# Point mutations in a nanobody modelled against toxin Y4kP

Target, the bacterial toxin Y4kP: MKIIWAESARQDLRTIEAYILEGNPIAAYDTIINIINKVETLLSANPAIGRAGRVMGTRELVINRTPYIVLYGVSDNNINVLRVIHEARKWPDKL

Starting binder, a 124-residue nanobody: EVQLVESGGGLVQPGGSLRLSCAASGRTSGIKAMGWYRQAPGKGRELVAGINVSGGNTGYADSVKGRFTISRDNAKNTLYLQMNSLRPEDTAVYYCAFSPLSIRRFRPSFFFYWGQGTLVTVSS

Computed backbone of the complex, before any changes:
């Protein structure tokens, strides 16, 4: 299956990097690389590995050792990465 | 942090050649795609060439195919653009860009890190 990063998810990653850069410049790059690599490794191996998402028709992948959760969907031959959200933040009502 | 610095721009006559370099400072271990974009005065930024780090898969704008070659040096974290048979319409500021995402389509929105640009002027 192919992993597709939606524009919203790409923007989430840029926002996360910018936020971390303010407090810990060394960790900022490493954090988004860790998220990207785990998403691509885990979801390509098992698209169903995440839990059923709070938003209908989505799944959630918890990124271990980070406060981030990846919101994704599975359709046909694609895994659509929709959002990357801090676990303490308000969840979107809809995609 | 990935910081990118382009060099090699300048003034050249039509039919001439230039080689652009893009040096990445800091860390590049997570970068999976690289590209060159250009922006002519009064126009939008457009793809020139892109390359994937692991596969060597390349993409070129139709206007530069056969004339420009993208390449990279893994050991030095450097991206190159060899530009041959230059034309006045190649005049632009050229930007290098890096992405931590695996890309098949080299759209600007997939690139996270951008250089400041180097000016290429093709004029007699």
């Amino acid at each position: 299956m192919k992993i597709i990063w939606a524009e919203s998810a790409r923007q989430d990653l840029r926002t996360i990097e910018a936020y971390i850069l303010e407090g810990n410049p060394i960790a900022a790059y490493d954090t988004i690389i860790n998220i990207i690599n785990k998403v691509e490794t885990l979801l390509s191996a098992n698209p169903a590995i995440g839990r059923a998402g709070r938003v209908m028709g989505t799944r959630e992948l918890v990124i271990n050792r980070t406060p981030y959760i990846v919101l994704y969907g599975v359709s046909d031959n694609n895994i659509n990465v929709l959002r990357v959200i801090h676990e303490a933040r308000k969840w979107p009502d809809k995609l | 942090e990935v910081q990118l610095v382009e060099s090699g721009g300048g003034l050249v006559q039509p039919g001439g050649s230039l080689r652009l370099s893009c040096a990445a400072s800091g860390r590049t271990s997570g970068i999976k795609a690289m590209g060159w974009y250009r922006q002519a005065p009064g126009k939008g930024r457009e793809l020139v060439a892109g390359i994937n780090v692991s596969g060597g898969n390349t993409g070129y704008a139709d206007s530069v195919k056969g004339r420009f070659t993208i390449s990279r040096d893994n050991a030095k974290n450097t991206l190159y653009l060899q530009m041959n048979s230059l034309r006045p319409e190649d005049t632009a500021v050229y930007y290098c860009a890096f992405s931590p995402l695996s890309i098949r389509r080299f759209r600007p929105s997939f690139f996270f890190y951008w250089g400041q640009g180097t000016l290429v002027t093709v004029s007699s």

The site is mostly helical, running along target residues Glu7 to Glu17 and Ile26 to Glu40, with Lys2 and Trp5 contributed by a strand. The nanobody meets it mainly through its CDR3 and CDR1 loops. Residues are numbered sequentially along each chain, not by an antibody scheme. All structures and effects on binding are computed estimates, and none has been measured.

## 1. Leu101→Phe

Binder Leu101, in CDR3, rests against target Trp5, Arg10 and Ile36. The Leu101→Phe variant, modelled in complex with the target, is seemingly a much weaker binder. It has no reliable placement, so its contacts are unknown. A rigid aromatic ring may be too large for the space that leucine fills.

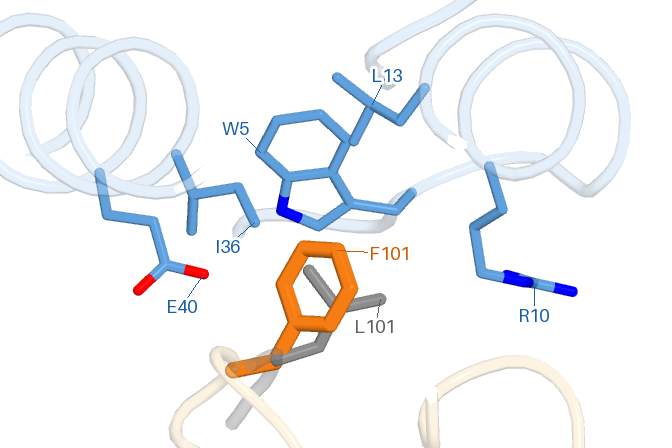
Leu101→Phe near target Trp5, Arg10 and Ile36, with the old side chain in gray, the new one in orange and target residues in blue. The close-ups each come from a single predicted structure, whose polar contacts are dashed; the discussion ignores those that don't recur across predictions.

## 2. Ser109→Ala

Binder Ser109, in CDR3, hydrogen-bonds to target Arg10 through its side chain and to Arg10 and Arg14 through its backbone. Introducing Ser109→Ala sharply lowers the predicted affinity, and the complex becomes uncertain. Alanine differs only in lacking the hydroxyl, which suggests that this small polar group helps fix the loop against Arg10.

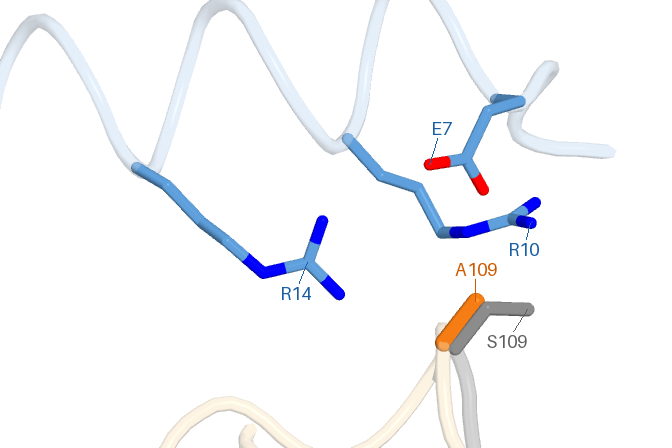
Ser109→Ala laid onto the earlier design's pose, with target Glu7, Arg10 and Arg14.

## 3. Ser102→Tyr

Binder Ser102, in CDR3, only grazes target Glu40. Relative to the best design so far, Ser102→Tyr is predicted to strongly disfavor complex formation. No dependable binding arrangement emerges. The slight original contact does not explain so large a loss, though tyrosine's bulk may crowd the interface or reshape the loop.

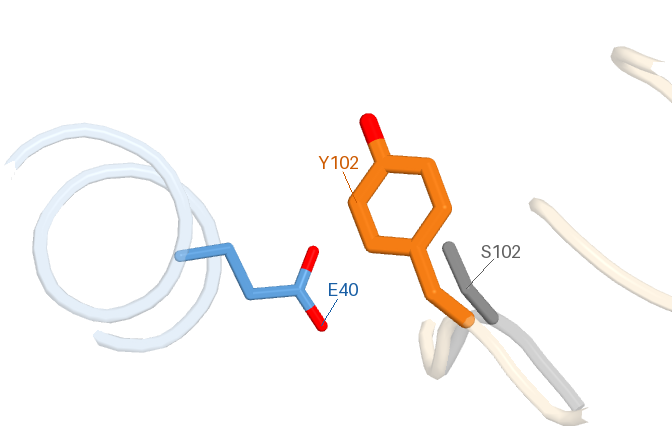
Ser102→Tyr laid onto the earlier design's pose, with target Glu40.

## 4. Tyr113→Phe

Binder Tyr113, in CDR3, lies against target Glu17 and Tyr29 and forms a hydrogen bond with Glu17. The Tyr113→Phe variant's modelled grip on the target is far looser than before, and its position is unresolved. Phenylalanine keeps the ring but lacks the hydroxyl, so the bond to the Glu17 carboxylate is probably important.

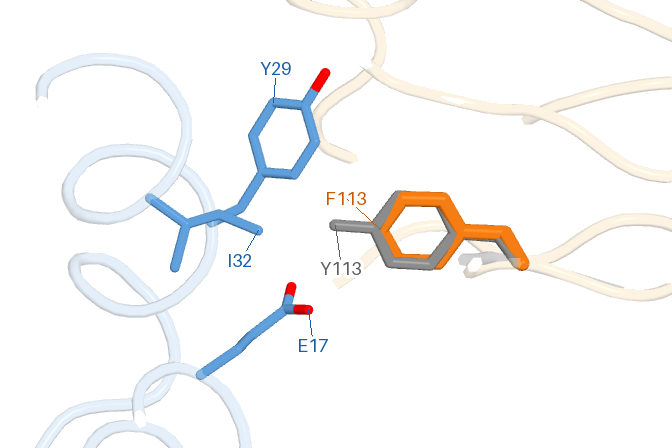
Tyr113→Phe laid onto the earlier design's pose, with target Glu17, Tyr29 and Ile32.

## 5. Phe112→Glu

Binder Phe112, in CDR3, nestles among target Leu13, Arg14 and Ile32. With Phe112→Glu, the binder is expected to bind much less avidly, and it cannot be placed with confidence. Although Arg14 offers a positive charge, the leucine and isoleucine make this a largely hydrophobic patch, where burying a carboxylate is likely to be costly.

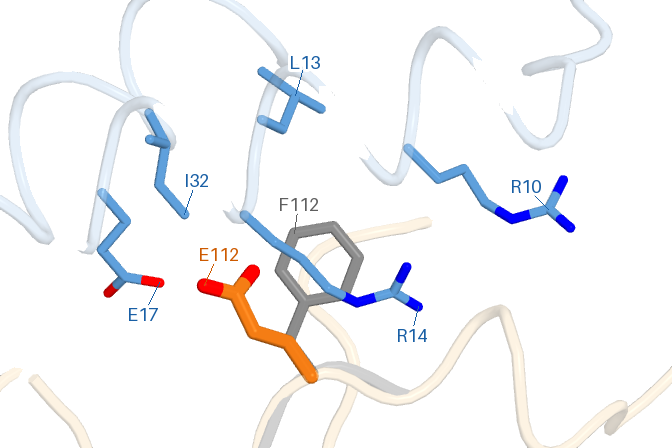
Phe112→Glu laid onto the earlier design's pose, with target Leu13, Arg14, Glu17 and Ile32.

## 6. Arg27→Tyr

Binder Arg27, in CDR1, leans on target Tyr29 and forms a salt bridge with target Asp30. The modelled Arg27→Tyr variant appears to be a far weaker binder, with no trustworthy pose. Tyrosine could in principle stack against the target's ring, but it has no charge to pair with Asp30, and that loss is the likely cause.

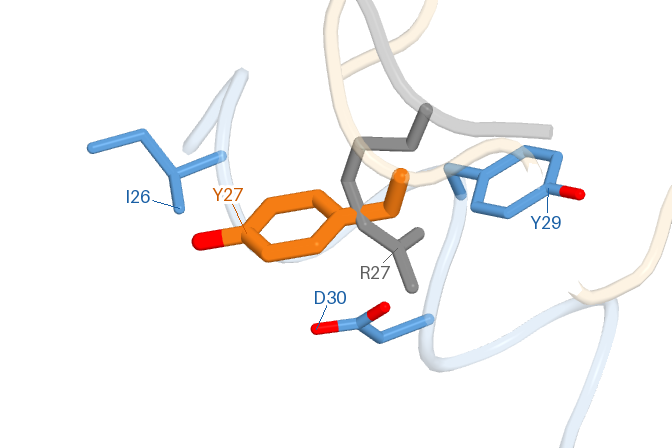
Arg27→Tyr with target Ile26, Tyr29 and Asp30.

## 7. Ser109→Glu

Binder Ser109 supplies hydrogen bonds to target Arg10 and Arg14, both positively charged. Introducing Ser109→Glu greatly reduces the computed affinity and leaves the binding mode undefined. An acid might seem to suit two arginines, but glutamate is longer than serine, and target Glu7 is also nearby. Together with the alanine result, this suggests a need for a short hydroxyl side chain.

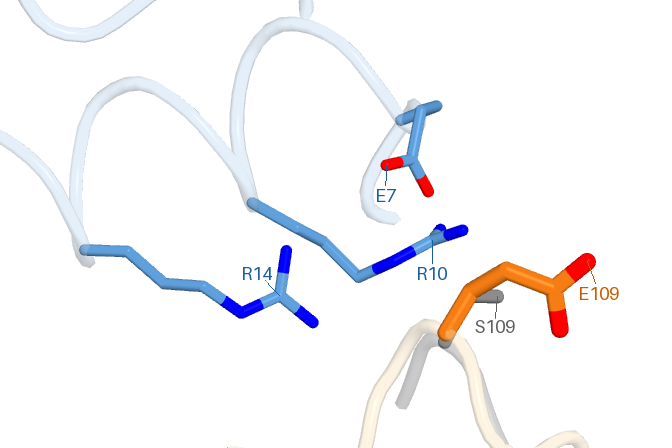
Ser109→Glu laid onto the earlier design's pose, with target Glu7, Arg10 and Arg14.

## 8. Arg104→Glu

Binder Arg104, in CDR3, sits close to target Lys2, which carries the same charge. Compared with the best design so far, Arg104→Glu is predicted to favor complex formation. The glutamate lies against Lys2 and forms a salt bridge with it, so the gain probably comes from turning a repulsion into an attraction. This mutation is carried forward.

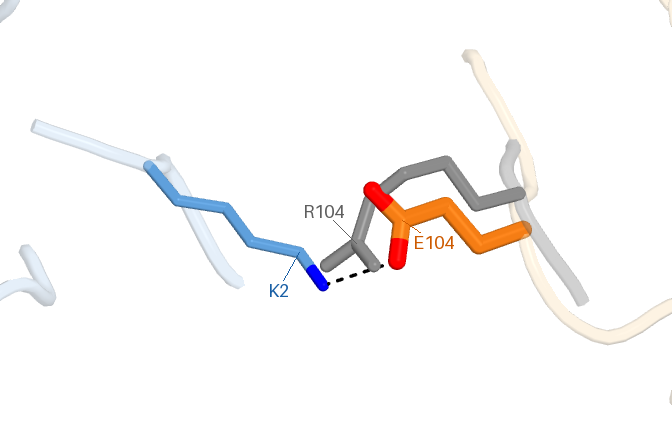
Arg104→Glu with target Lys2.

## 9. Ser29→Trp

In the design carrying Glu104, the backbone of binder Ser29, in CDR1, hydrogen-bonds to target Tyr29. The Ser29→Trp variant's predicted hold on the target is much looser than before. The backbone bond survives, and the indole adds contact with target Tyr29 and Ile33. These contacts do not explain the loss, but they show that touching more of the target need not improve a design.

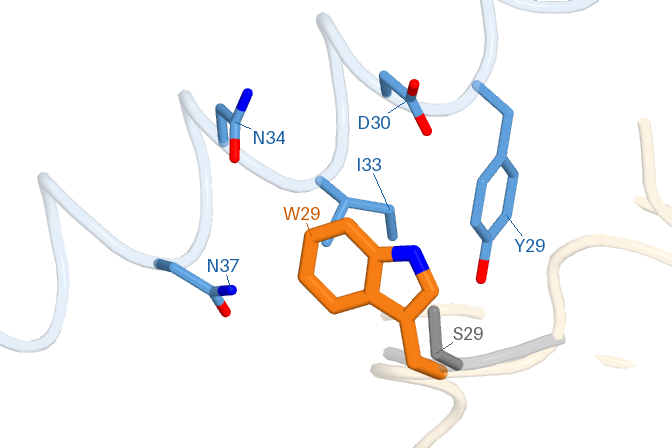
Ser29→Trp with target Tyr29, Asp30, Ile33 and Asn37.

## 10. Gly30→Val

Binder Gly30, in CDR1, brushes target Tyr29 and Ile33. With Gly30→Val, the prediction is for far less avid binding, and no credible complex is found. Glycine allows close approach and backbone angles that other residues adopt with difficulty, and a side chain here may take away either advantage.

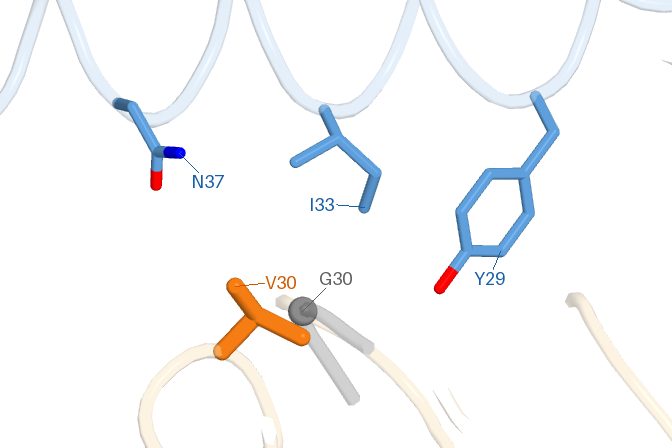
Gly30→Val with target Tyr29, Ile33 and Asn37.

## 11. Pro100→Leu

Binder Pro100, in CDR3, sits against target Ile36. Modelled with the target, the Pro100→Leu variant seems a much weaker binder, and its placement is unreliable. Leucine is also hydrophobic, so the cause is more plausibly its larger size or the loss of proline's restraint on the loop backbone.

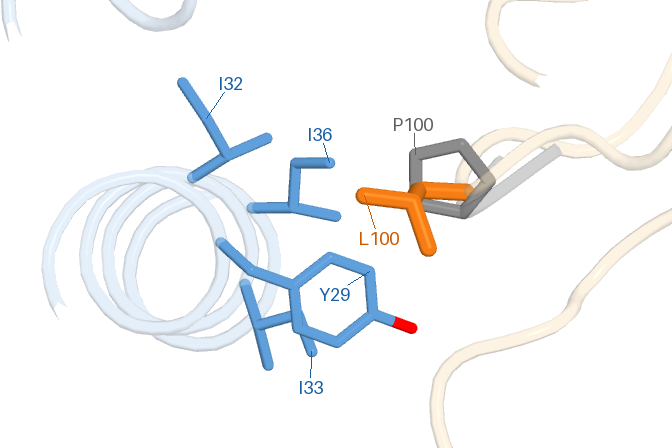
Pro100→Leu with target Tyr29, Ile32, Ile33 and Ile36.

## 12. Asn52→Thr

Binder Asn52, in CDR2, makes no consistent contact with the target. Introducing Asn52→Thr raises the predicted affinity. The threonine does not engage the target either, but binder Ser102 now hydrogen-bonds to target Glu40 through both its backbone and its side chain. The effect is presumably indirect, perhaps a small shift in how CDR3 is supported. Thr52 is carried forward alongside Glu104.

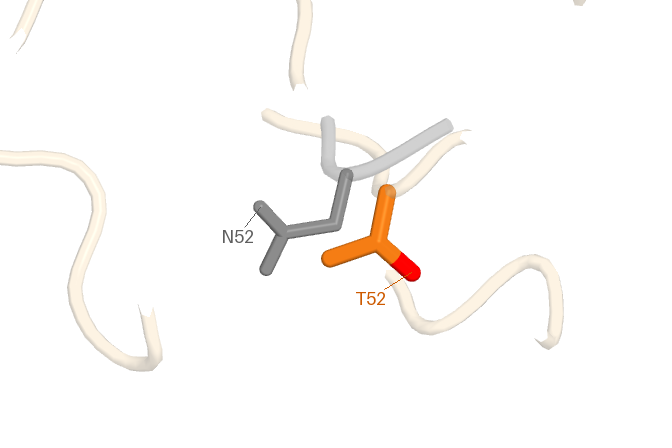
Asn52→Thr, with no target residue close enough to be drawn.

## 13. Ser102→Gly

Binder Ser102 now holds target Glu40 with backbone and side-chain hydrogen bonds. Relative to the best design so far, Ser102→Gly seems to disfavor formation of the modelled complex. Glycine retains only a glancing contact with Glu40, and the hydrogen bonds disappear. Removing the hydroxyl probably costs one bond directly, while added flexibility may release the backbone.

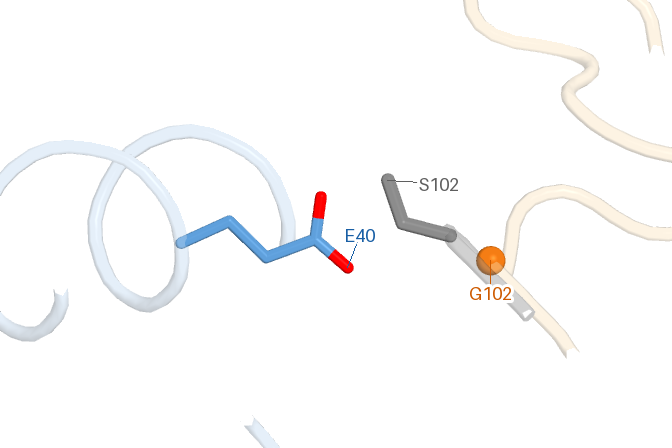
Ser102→Gly with target Glu40.

## 14. Phe110→Ile

Binder Phe110, in CDR3, lies along target Arg10. The Phe110→Ile variant's computed grip is far looser than before. Isoleucine hardly reaches Arg10, and binder Phe112 also loses its contact with that arginine, although binder Pro100 gains one with target Ile33. A flat aromatic face probably suits arginine, through stacking or a cation–π interaction, better than a branched aliphatic group does.

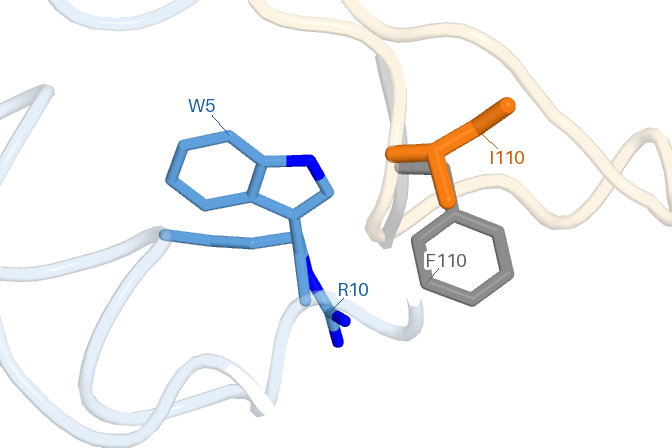
Phe110→Ile with target Trp5 and Arg10.

## 15. Leu101→Ile

Binder Leu101 still occupies the space between target Trp5, Arg10 and Ile36. With Leu101→Ile, the binder is expected to bind about as avidly as before. Isoleucine touches the same residues, and binder Glu1 picks up a contact with target Leu21. Given the phenylalanine result, this position seems to accept a change in branching more readily than a larger ring. Leucine is retained.

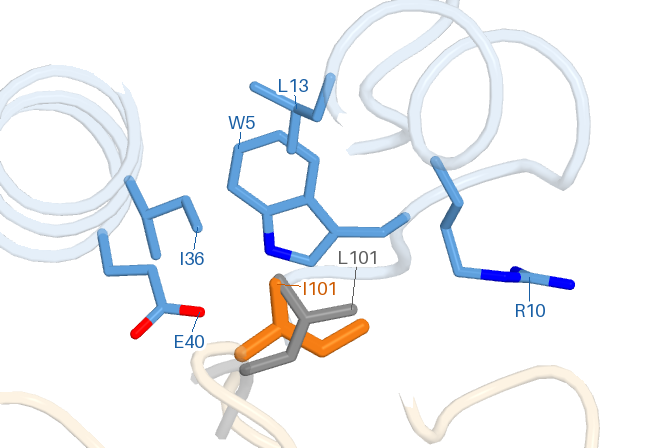
Leu101→Ile with target Trp5, Arg10, Leu13 and Ile36.

## 16. Gly30→Asn

In the best design so far, the backbone of binder Gly30 hydrogen-bonds to target Tyr29. The Gly30→Asn variant is modelled as a much weaker binder. Asparagine touches target Ile33 and hydrogen-bonds to target Asn37, but the bond to Tyr29 is gone. Binder Pro100 gains contact with Ile33, while binder Phe112 loses contact with target Arg10. As with valine, adding a side chain probably disturbs the close fit of CDR1.

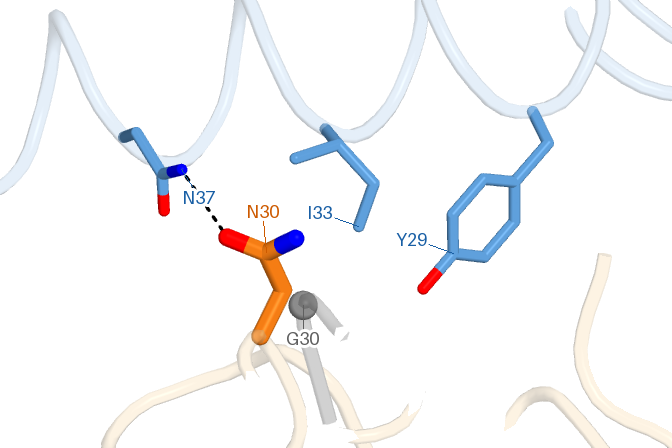
Gly30→Asn with target Tyr29, Ile33 and Asn37.

## 17. Tyr113→Leu

Binder Tyr113 spans target Glu17 and Tyr29, with a hydrogen bond to the glutamate. Introducing Tyr113→Leu steeply lowers the predicted affinity, and the binder has no settled position. Leucine lacks both the ring and the hydroxyl. Since phenylalanine fares badly too, hydrophobic contact alone appears insufficient here.

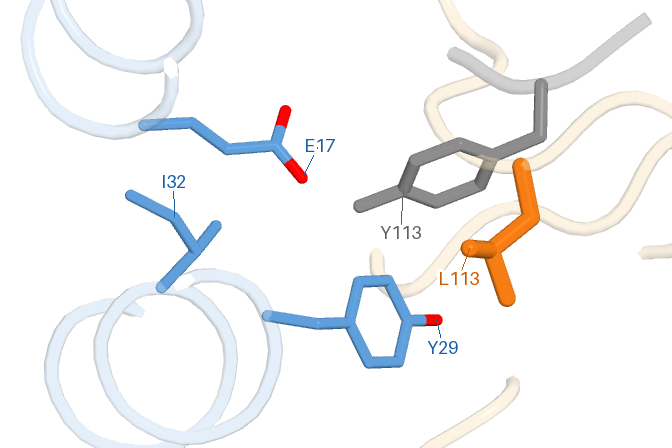
Tyr113→Leu with target Glu17, Tyr29 and Ile32.

## 18. Ser102→Arg

Binder Ser102 is hydrogen-bonded to the negatively charged target Glu40. Against the best design so far, Ser102→Arg is predicted to disfavor complex formation. Arginine rests against Glu40 but forms neither a salt bridge nor the serine's hydrogen bonds. With the tyrosine and glycine results, this suggests that the position needs a short hydrogen-bond donor, and that opposite charge is little help without suitable geometry.

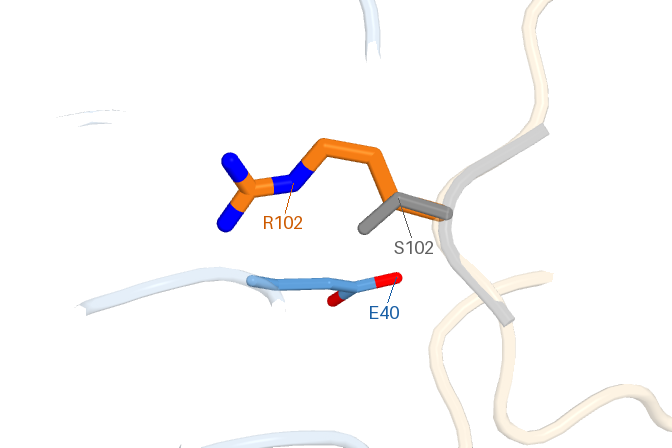
Ser102→Arg with target Glu40.

## Final design

The best design overall is Asn52→Thr/Arg104→Glu. It is predicted to bind far better than the starting nanobody, and its interface is modelled with confidence.

Final sequence: EVQLVESGGGLVQPGGSLRLSCAASGRTSGIKAMGWYRQAPGKGRELVAGITVSGGNTGYADSVKGRFTISRDNAKNTLYLQMNSLRPEDTAVYYCAFSPLSIERFRPSFFFYWGQGTLVTVSS

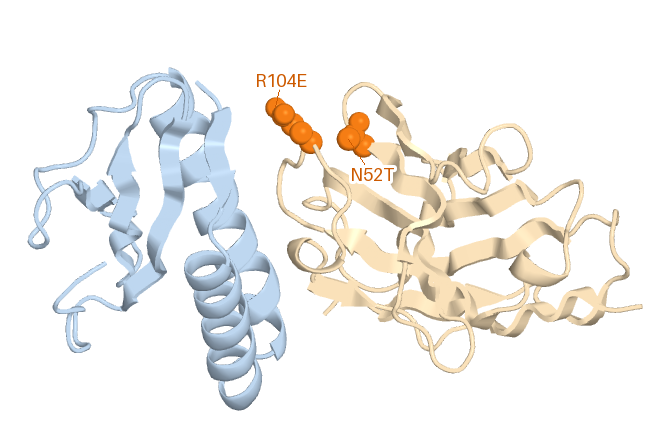
The whole final complex, with the target in pale blue, the binder in pale orange and the Asn52→Thr/Arg104→Glu side chains as orange spheres.

## What the target wants from a binder

The predictions favor a CDR3 that covers the target's hydrophobic patches with closely fitted side chains. On the binder, this means proline at 100 against target Ile36, leucine or isoleucine at 101 against target Trp5, Arg10 and Ile36, and phenylalanines at 110 and 112, the first along target Arg10 and the second also reaching Leu13, Arg14 and Ile32.

Around this core, they favor well-placed polar partners. Binder Ser109, Tyr113 and Ser102 offer hydroxyls to target Arg10, Glu17 and Glu40, respectively. Binder Arg27 pairs with target Asp30, and binder Glu104 with target Lys2. Binder Lys32 also bonds to target Asn37 and Glu40, though it is not varied here. Away from the interface, threonine is preferred to asparagine at binder position 52, apparently for an indirect reason.

The predictions argue against a positive charge facing target Lys2, an acid at binder position 112, and the loss of any of those hydroxyls. They also disfavor replacing binder Gly30 or putting larger side chains at binder positions 29, 100, 101, 102 and 109, even where a new contact or an opposite charge is on offer.